# Side-chain changes in a minibinder against a GntR-type protein

The site on this bacterial HTH gntR-type domain-containing protein posed a problem of mixed chemistry. Aromatic and aliphatic side chains lay among charges and exposed backbone, so a binder had to cover nonpolar surface without stranding polar groups. All structures were modelled, and computation alone decided whether a change strengthened, weakened or preserved binding.

Target sequence: MPRSKTKQAPDAGHTHKAYQGIRRMLFHNEIVPGQKIAYRDLAERLGMSQTPVIQALKWLEFQGLVRHERHRGYYTEPVSIQEVEEIYDFREQIELALLPRTLARLDTGAIDRLAAALEAHLEASREIYLYDRLLRDMDFHLTLAALSGNRVQHQTLRLLFDLLYLKYGGNILFSTSMEKADTAHKELFDHIRDNHLEGAKSVLSRHIKSVKKHVLGGLERLMKEKDKAGF

Starting minibinder, 82 residues: MKKPTEKDKAILSNLFNALLDDEKEAAEYLLERIEDPRIREVAEELVKEAFEKKFSDEEISEVFRELVKLYKERMRERKRRR

The predicted pose of the binder on its target:
């Protein structure tokens, strides 16, 4: 028998690679909301056959990031202002609910981890690379959630960020004031470090509401103007 | 030769919001990432003028409509060649 390269089931390795590649494309707006997903295009860009791409799309569908239409294939959803509002509302509920346990579990190591996430966000905010800023903003909030020790809340919050940044990323995430986010994260960190629960809750709630208002307002203006332009 | 993409469509949409929010650094970031060179060149000129002359919201809407028109023309050129 000719010796070929060591093989695992090719579908498992290629499916995972396709999944990660498609997530990257969603995050970087190479696949945008409201479009049909062309399997041949994706397979060509990812350097693989269509089978692992289709399997990865099934994983994404299970997560709610894409939609399958019988006899038509896979699609990203158009932006839903109602769903974005609902996601921000639930995000606030989860993030506020985890704060008491995060503060109760606070030690020097937890403070150092949160401070490192804050500094990464502040450094990314000084750069004009908006995708890195969004990633570091998400990482700060996910670090806060991880420090609570509640894995279910942490995993749920990650799903909410995936819905915002992967499902709707291209139309939601590039029009925010860097200075307001920086100030809110610094204030939140100070309250957490100083074990001020009510202060931390107040800052976090106000921050999430402010971001929600800005994003929803931007989406409403954009959708109105797109309708006028036939875009 | 690059052609307009769905990424360019998303960039133009975000550029509209950056202009309305007077976010010059975000607008400059978005301009650099436009893949179609003809759209990028026109967008750079219009955005520069918008910030220099402090365009009103209506004038910014007009900039957006001009860029959308150009995007559609470039997409038709792409389809016609195939």

Each design was made from the baseline, the best design up to that point. Residues below belong to the binder unless assigned to the target.

## S13Y and R65H

S13 in helix 1 rested against target L222, and R65 in helix 4 formed a salt bridge with target E225. Carrying S13Y and R65H, the binder was predicted to be greatly impaired in binding. It could not be placed reliably, perhaps because tyrosine crowded the interface or mostly uncharged histidine could not sustain the bridge.

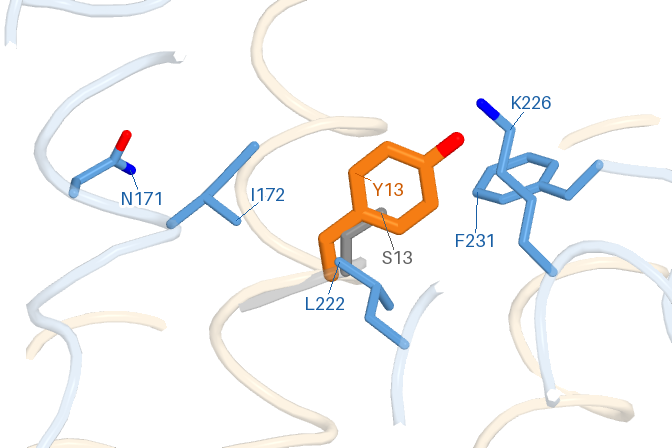
S13Y is shown with the old side chain gray, the new one orange, and target N171, L222, K226 and F231 blue. Dashes in these pictures mark polar contacts in a single prediction; a bond that most other predictions lack is treated as absent in the text.

## K9V, N14L and F64S

K9 touched target F231, N14 met target F174, and F64 lay against target E225, K226 and F231. The computed effect of K9V, N14L and F64S on binding was a large reduction. No dependable pose emerged; losing the broad aromatic contact of helix 4 was one plausible cause.

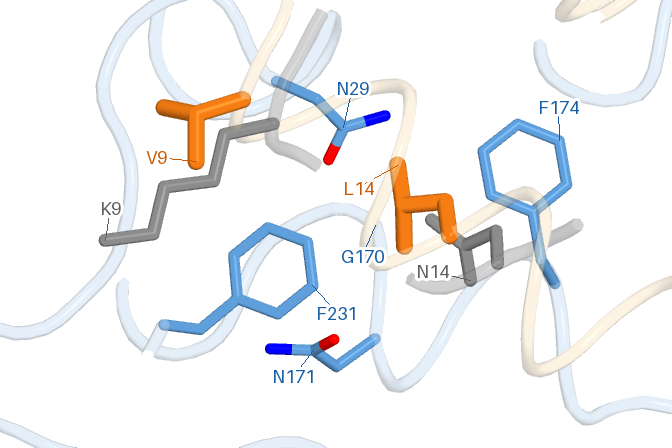
N14L and K9V are shown with target N29, N171, F174 and F231.

## E23D

E23, in the loop after helix 1, grazed target T176 and S177. The binder bearing E23D was expected to stick less well than the baseline. D23 had no lasting contact, suggesting that the shorter acid fell out of reach in this setting.

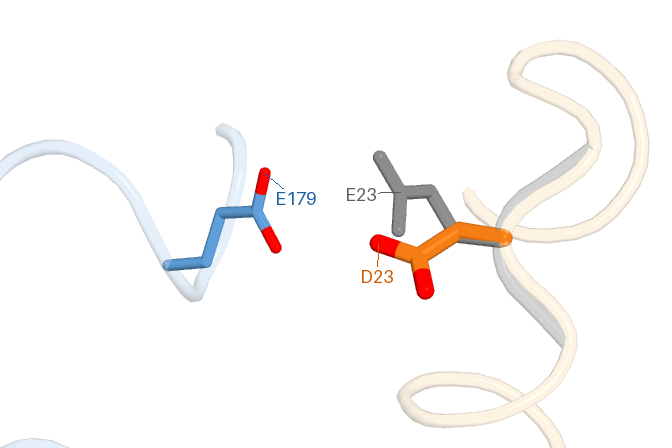
E23D is shown near target E179, with the old binder overlaid on the new pose.

## F16Q, A18T and V68I

F16 leaned on target L222 and E225, V68 on target A229 and F231, and A18 had no stable partner. With F16Q, A18T and V68I, predicted affinity was severely compromised. The binding mode became uncertain. Removing an aromatic ring or putting β-branched threonine into helix 1 could each have contributed.

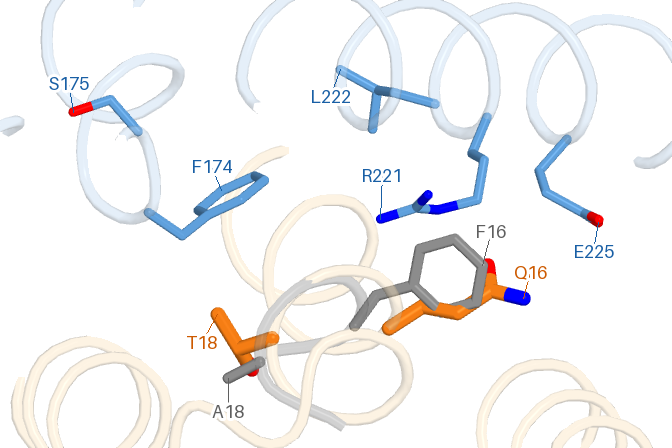
F16Q and A18T are shown with target F174, R221, L222 and E225.

## R65I

R65I alone replaced the arginine paired with target E225. Afterwards, the binder showed a large loss in modelled affinity. No trustworthy pose remained, which suggested that the arginine helped to anchor helix 4.

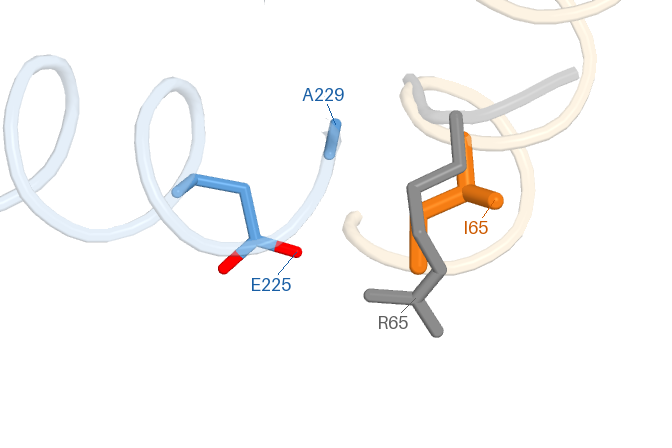
R65I is shown with target E225 and A229.

## S13N, D21N and E25L

S13 touched target L222, D21 hydrogen-bonded to target H214 and paired with target R221, and E25 in helix 2 brushed target I128. Carrying S13N, D21N and E25L, the binder was improved in predicted binding and became the baseline.

N13 reached target K226 and F231 as well as L222, while N21 bonded to the backbone of target F174. L25 made no steady contact, and N17 lost its bond to the backbone of target G218. Asparagine, unlike aspartate, can donate a hydrogen bond to a backbone carbonyl, which may have helped, although no change was isolated.

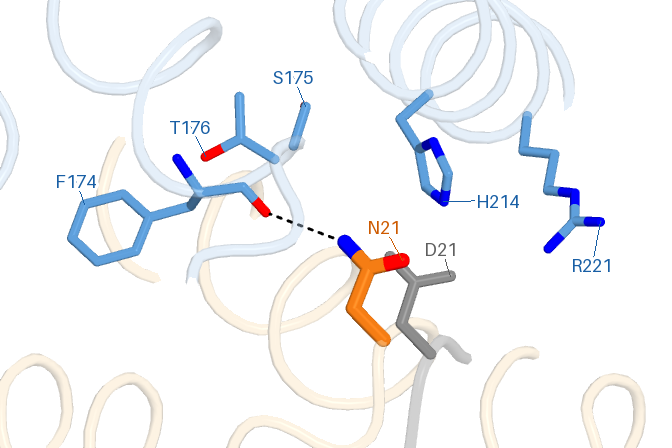
D21N is shown with target F174, T176, H214 and R221.

## N17L

N17 in helix 1 now hydrogen-bonded to target S175 and touched target G218. The computed effect of N17L on binding was an improvement, and the change was carried forward.

L17 nestled among target N171, F174, G218 and L222. In addition, A18 met target F174, N21 bonded to the backbone of target T176, and S61 bonded to target R221. Leucine probably suited this partly nonpolar hollow because it filled space without the cost of stripping water from an amide.

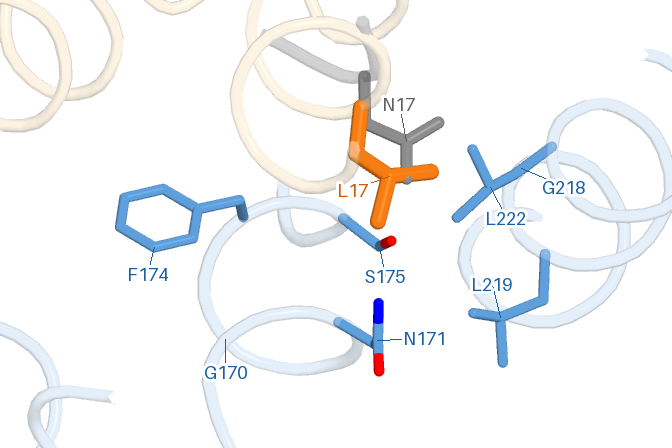
N17L is shown with target N171, F174, S175, G218 and L222.

## F16L and R65K

F16 spanned target R221, L222 and E225, while R65 paired with target E225 near the like charge of target K228. The binder bearing F16L and R65K was predicted to stick far worse than the baseline. The pose moved: L16 touched target L222 and F231, and K65 met target K228 and A229 without the salt bridge. Conserving hydrophobicity and charge was apparently insufficient when both shapes changed.

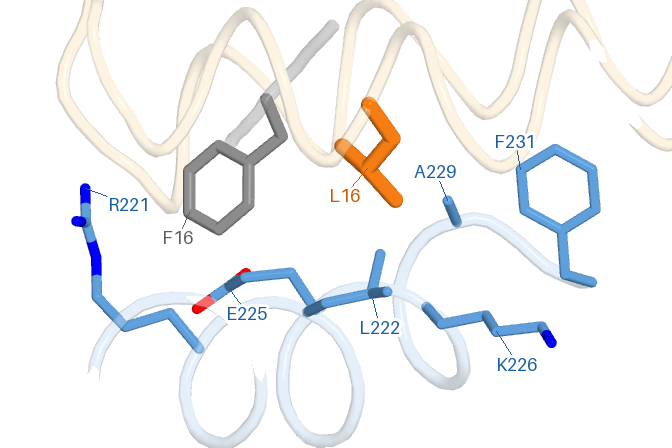
F16L is shown with target R221, L222, E225 and F231.

## N13L and L25I

N13 lay against target L222 and K226, whereas L25 had no regular partner. For N13L with L25I, computed affinity was compromised. L13 added target F231 and I25 skimmed target L130, but F64 lost target K226. Leucine may have disturbed neighbouring packing, though the contacts gave no clear explanation.

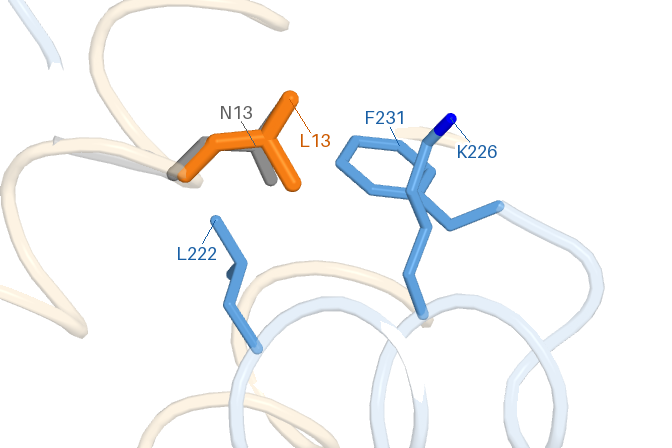
N13L is shown with target L222, K226 and F231.

## N13Y and S61W

N13 contacted target L222 and K226, and S61 in helix 4 hydrogen-bonded to target R221 and E225. After N13Y and S61W, the binder showed a steep loss in predicted affinity. In a displaced pose, Y13 met target V32 and P33, and W61 covered target L222, E225 and A229. One or both rings were probably too bulky for the earlier arrangement.

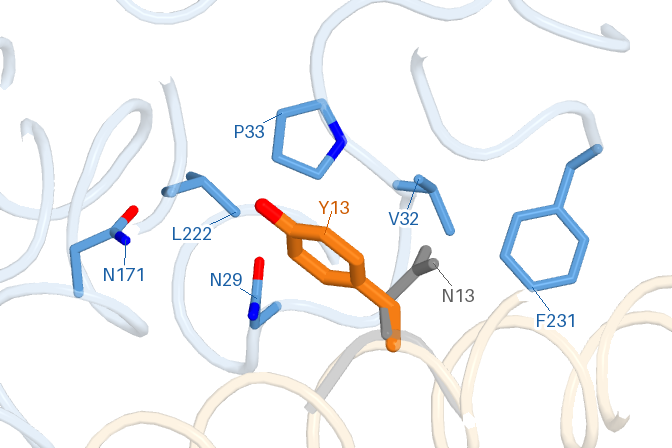
N13Y is shown with target V32, P33, L222 and F231, with the old binder overlaid on the new pose.

## E23R

In this baseline, E23 hydrogen-bonded to the backbone of target M178. Carrying E23R, the binder was essentially unchanged in modelled binding, and the baseline stood. R23 bonded to the backbone of target L173 and T176, while N21 switched from target T176 to F174. The loop seemed to have traded bonds of similar worth.

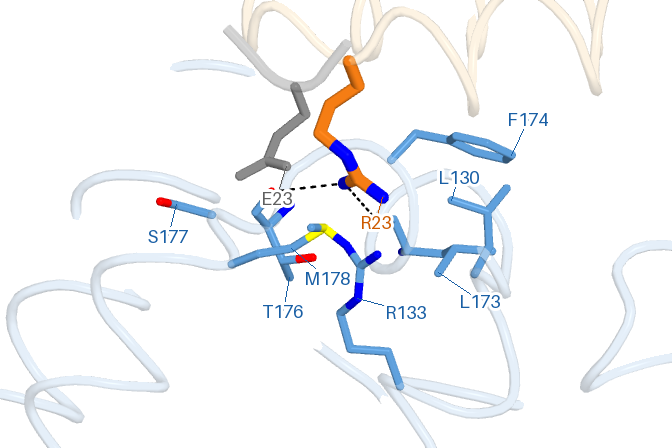
E23R is shown with target R133, L173, T176 and M178.

## N21T and V68Q

N21 bonded to target H214 and the backbone of target T176; V68 touched target A229 and F231. The predicted effect of N21T and V68Q on binding was a reduction. T21 bonded instead to the backbone of target F174, and Q68 kept only target F231. Threonine may have been too short to bridge both partners, or glutamine too polar for its patch.

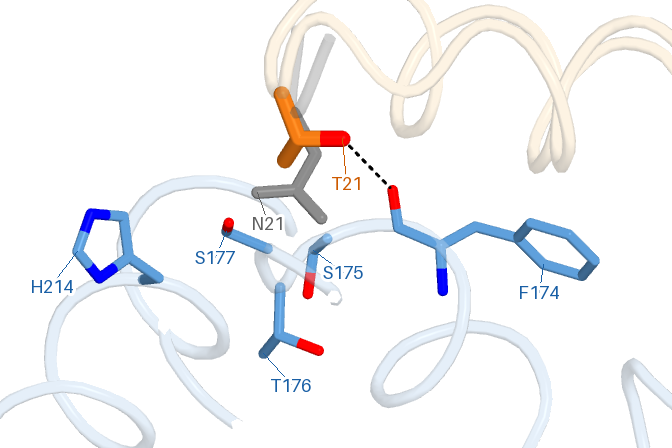
N21T is shown with target F174, S175, T176 and H214.

## N14D and E23D

N14 touched target G170 and F174 and bonded to target N171, while E23 bonded to the backbone of target M178. The binder bearing N14D and E23D was expected to stick better than the baseline, and replaced it.

D14 hydrogen-bonded to both target N29 and N171, D23 formed a salt bridge with target R133, and L17 gained target L219. Because E23D alone had been unfavorable earlier, either N14D supplied the gain or the altered background allowed D23 to find a complementary charge.

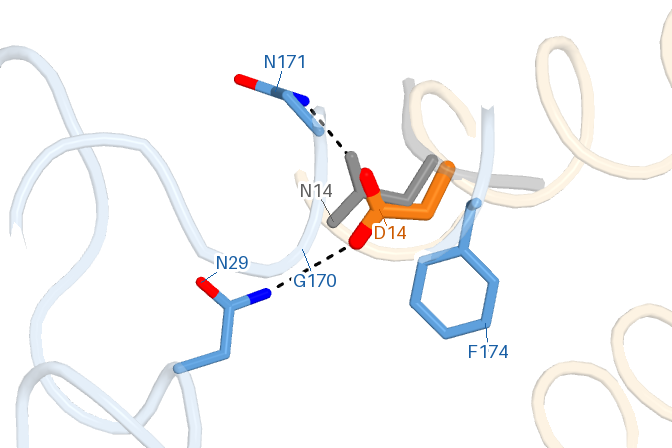
N14D is shown with target N29, G170, N171 and F174.

## L12A and L25E

L12 touched target F231, and L25 made glancing contact with target S125, R126, L130 and R133. After L12A and L25E, computed affinity was roughly level with the baseline, and neither was kept. A12 still reached target F231, and E25 paired with target R133, but L17 lost target L219. The new bridge may merely have offset reduced packing.

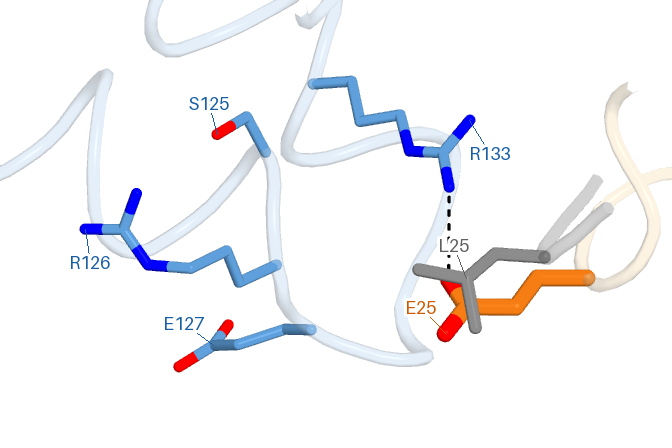
L25E is shown with target S125, R126, E127 and R133.

## L30K and K72R

L30 in helix 2 rested on target F174, and K72 in helix 4 bonded to the backbone of target A229. For L30K with K72R, predicted affinity was compromised. R72 added a bond to the backbone of target G230, and K30 still touched target F174. However, Y29 left that ring, and D14 and N21 lost their bonds to target N171 and H214, respectively. A charge beside the ring plausibly unsettled the surrounding cluster.

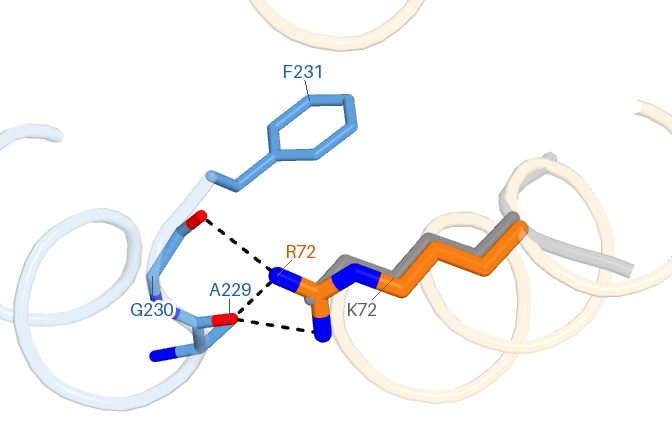
K72R is shown with target A229, G230 and F231.

## S13N, N14D, N17L, D21N, E23D and E25L together

The best design overall carried these six changes. It was predicted to bind far better than the start, with a confidently modelled interface.

Final sequence: MKKPTEKDKAILNDLFLALLNDDKLAAEYLLERIEDPRIREVAEELVKEAFEKKFSDEEISEVFRELVKLYKERMRERKRRR

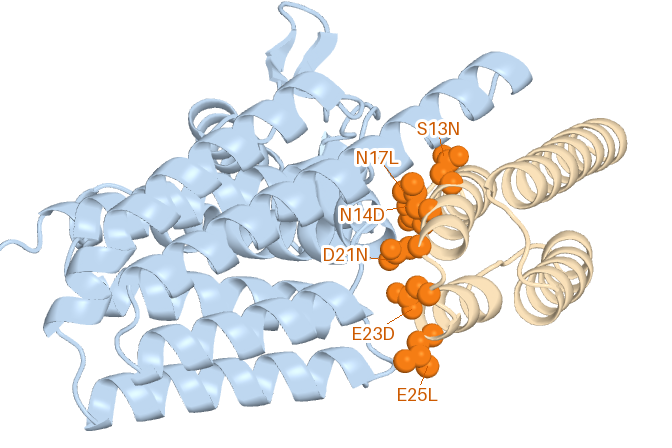
The final complex is shown with the target pale blue, the binder pale orange and the changed side chains as orange spheres.

The predictions favored a nonpolar core on helices 1 and 4. Leucine at 17, the only improvement isolated, sat between target F174 and L222. F16 and F64 also covered target L222, V68 and Y71 met target F231, and Y29 and L30 from helix 2 flanked target F174.

Around this core, they favored compact polar residues: asparagine at 13 and 21, aspartate at 14 and serine at 61, with aspartate at 23 where it could reach target R133. Arginine was preferred at 65, opposite target E225, and every design replacing it fared far worse. Positions 12 and 25 appeared more tolerant. Although the evidence came from combined changes, the predictions argued against bulky rings at 13 or 61, removal of the aromatics at 16 or 64, and polar or charged side chains at 30 or 68.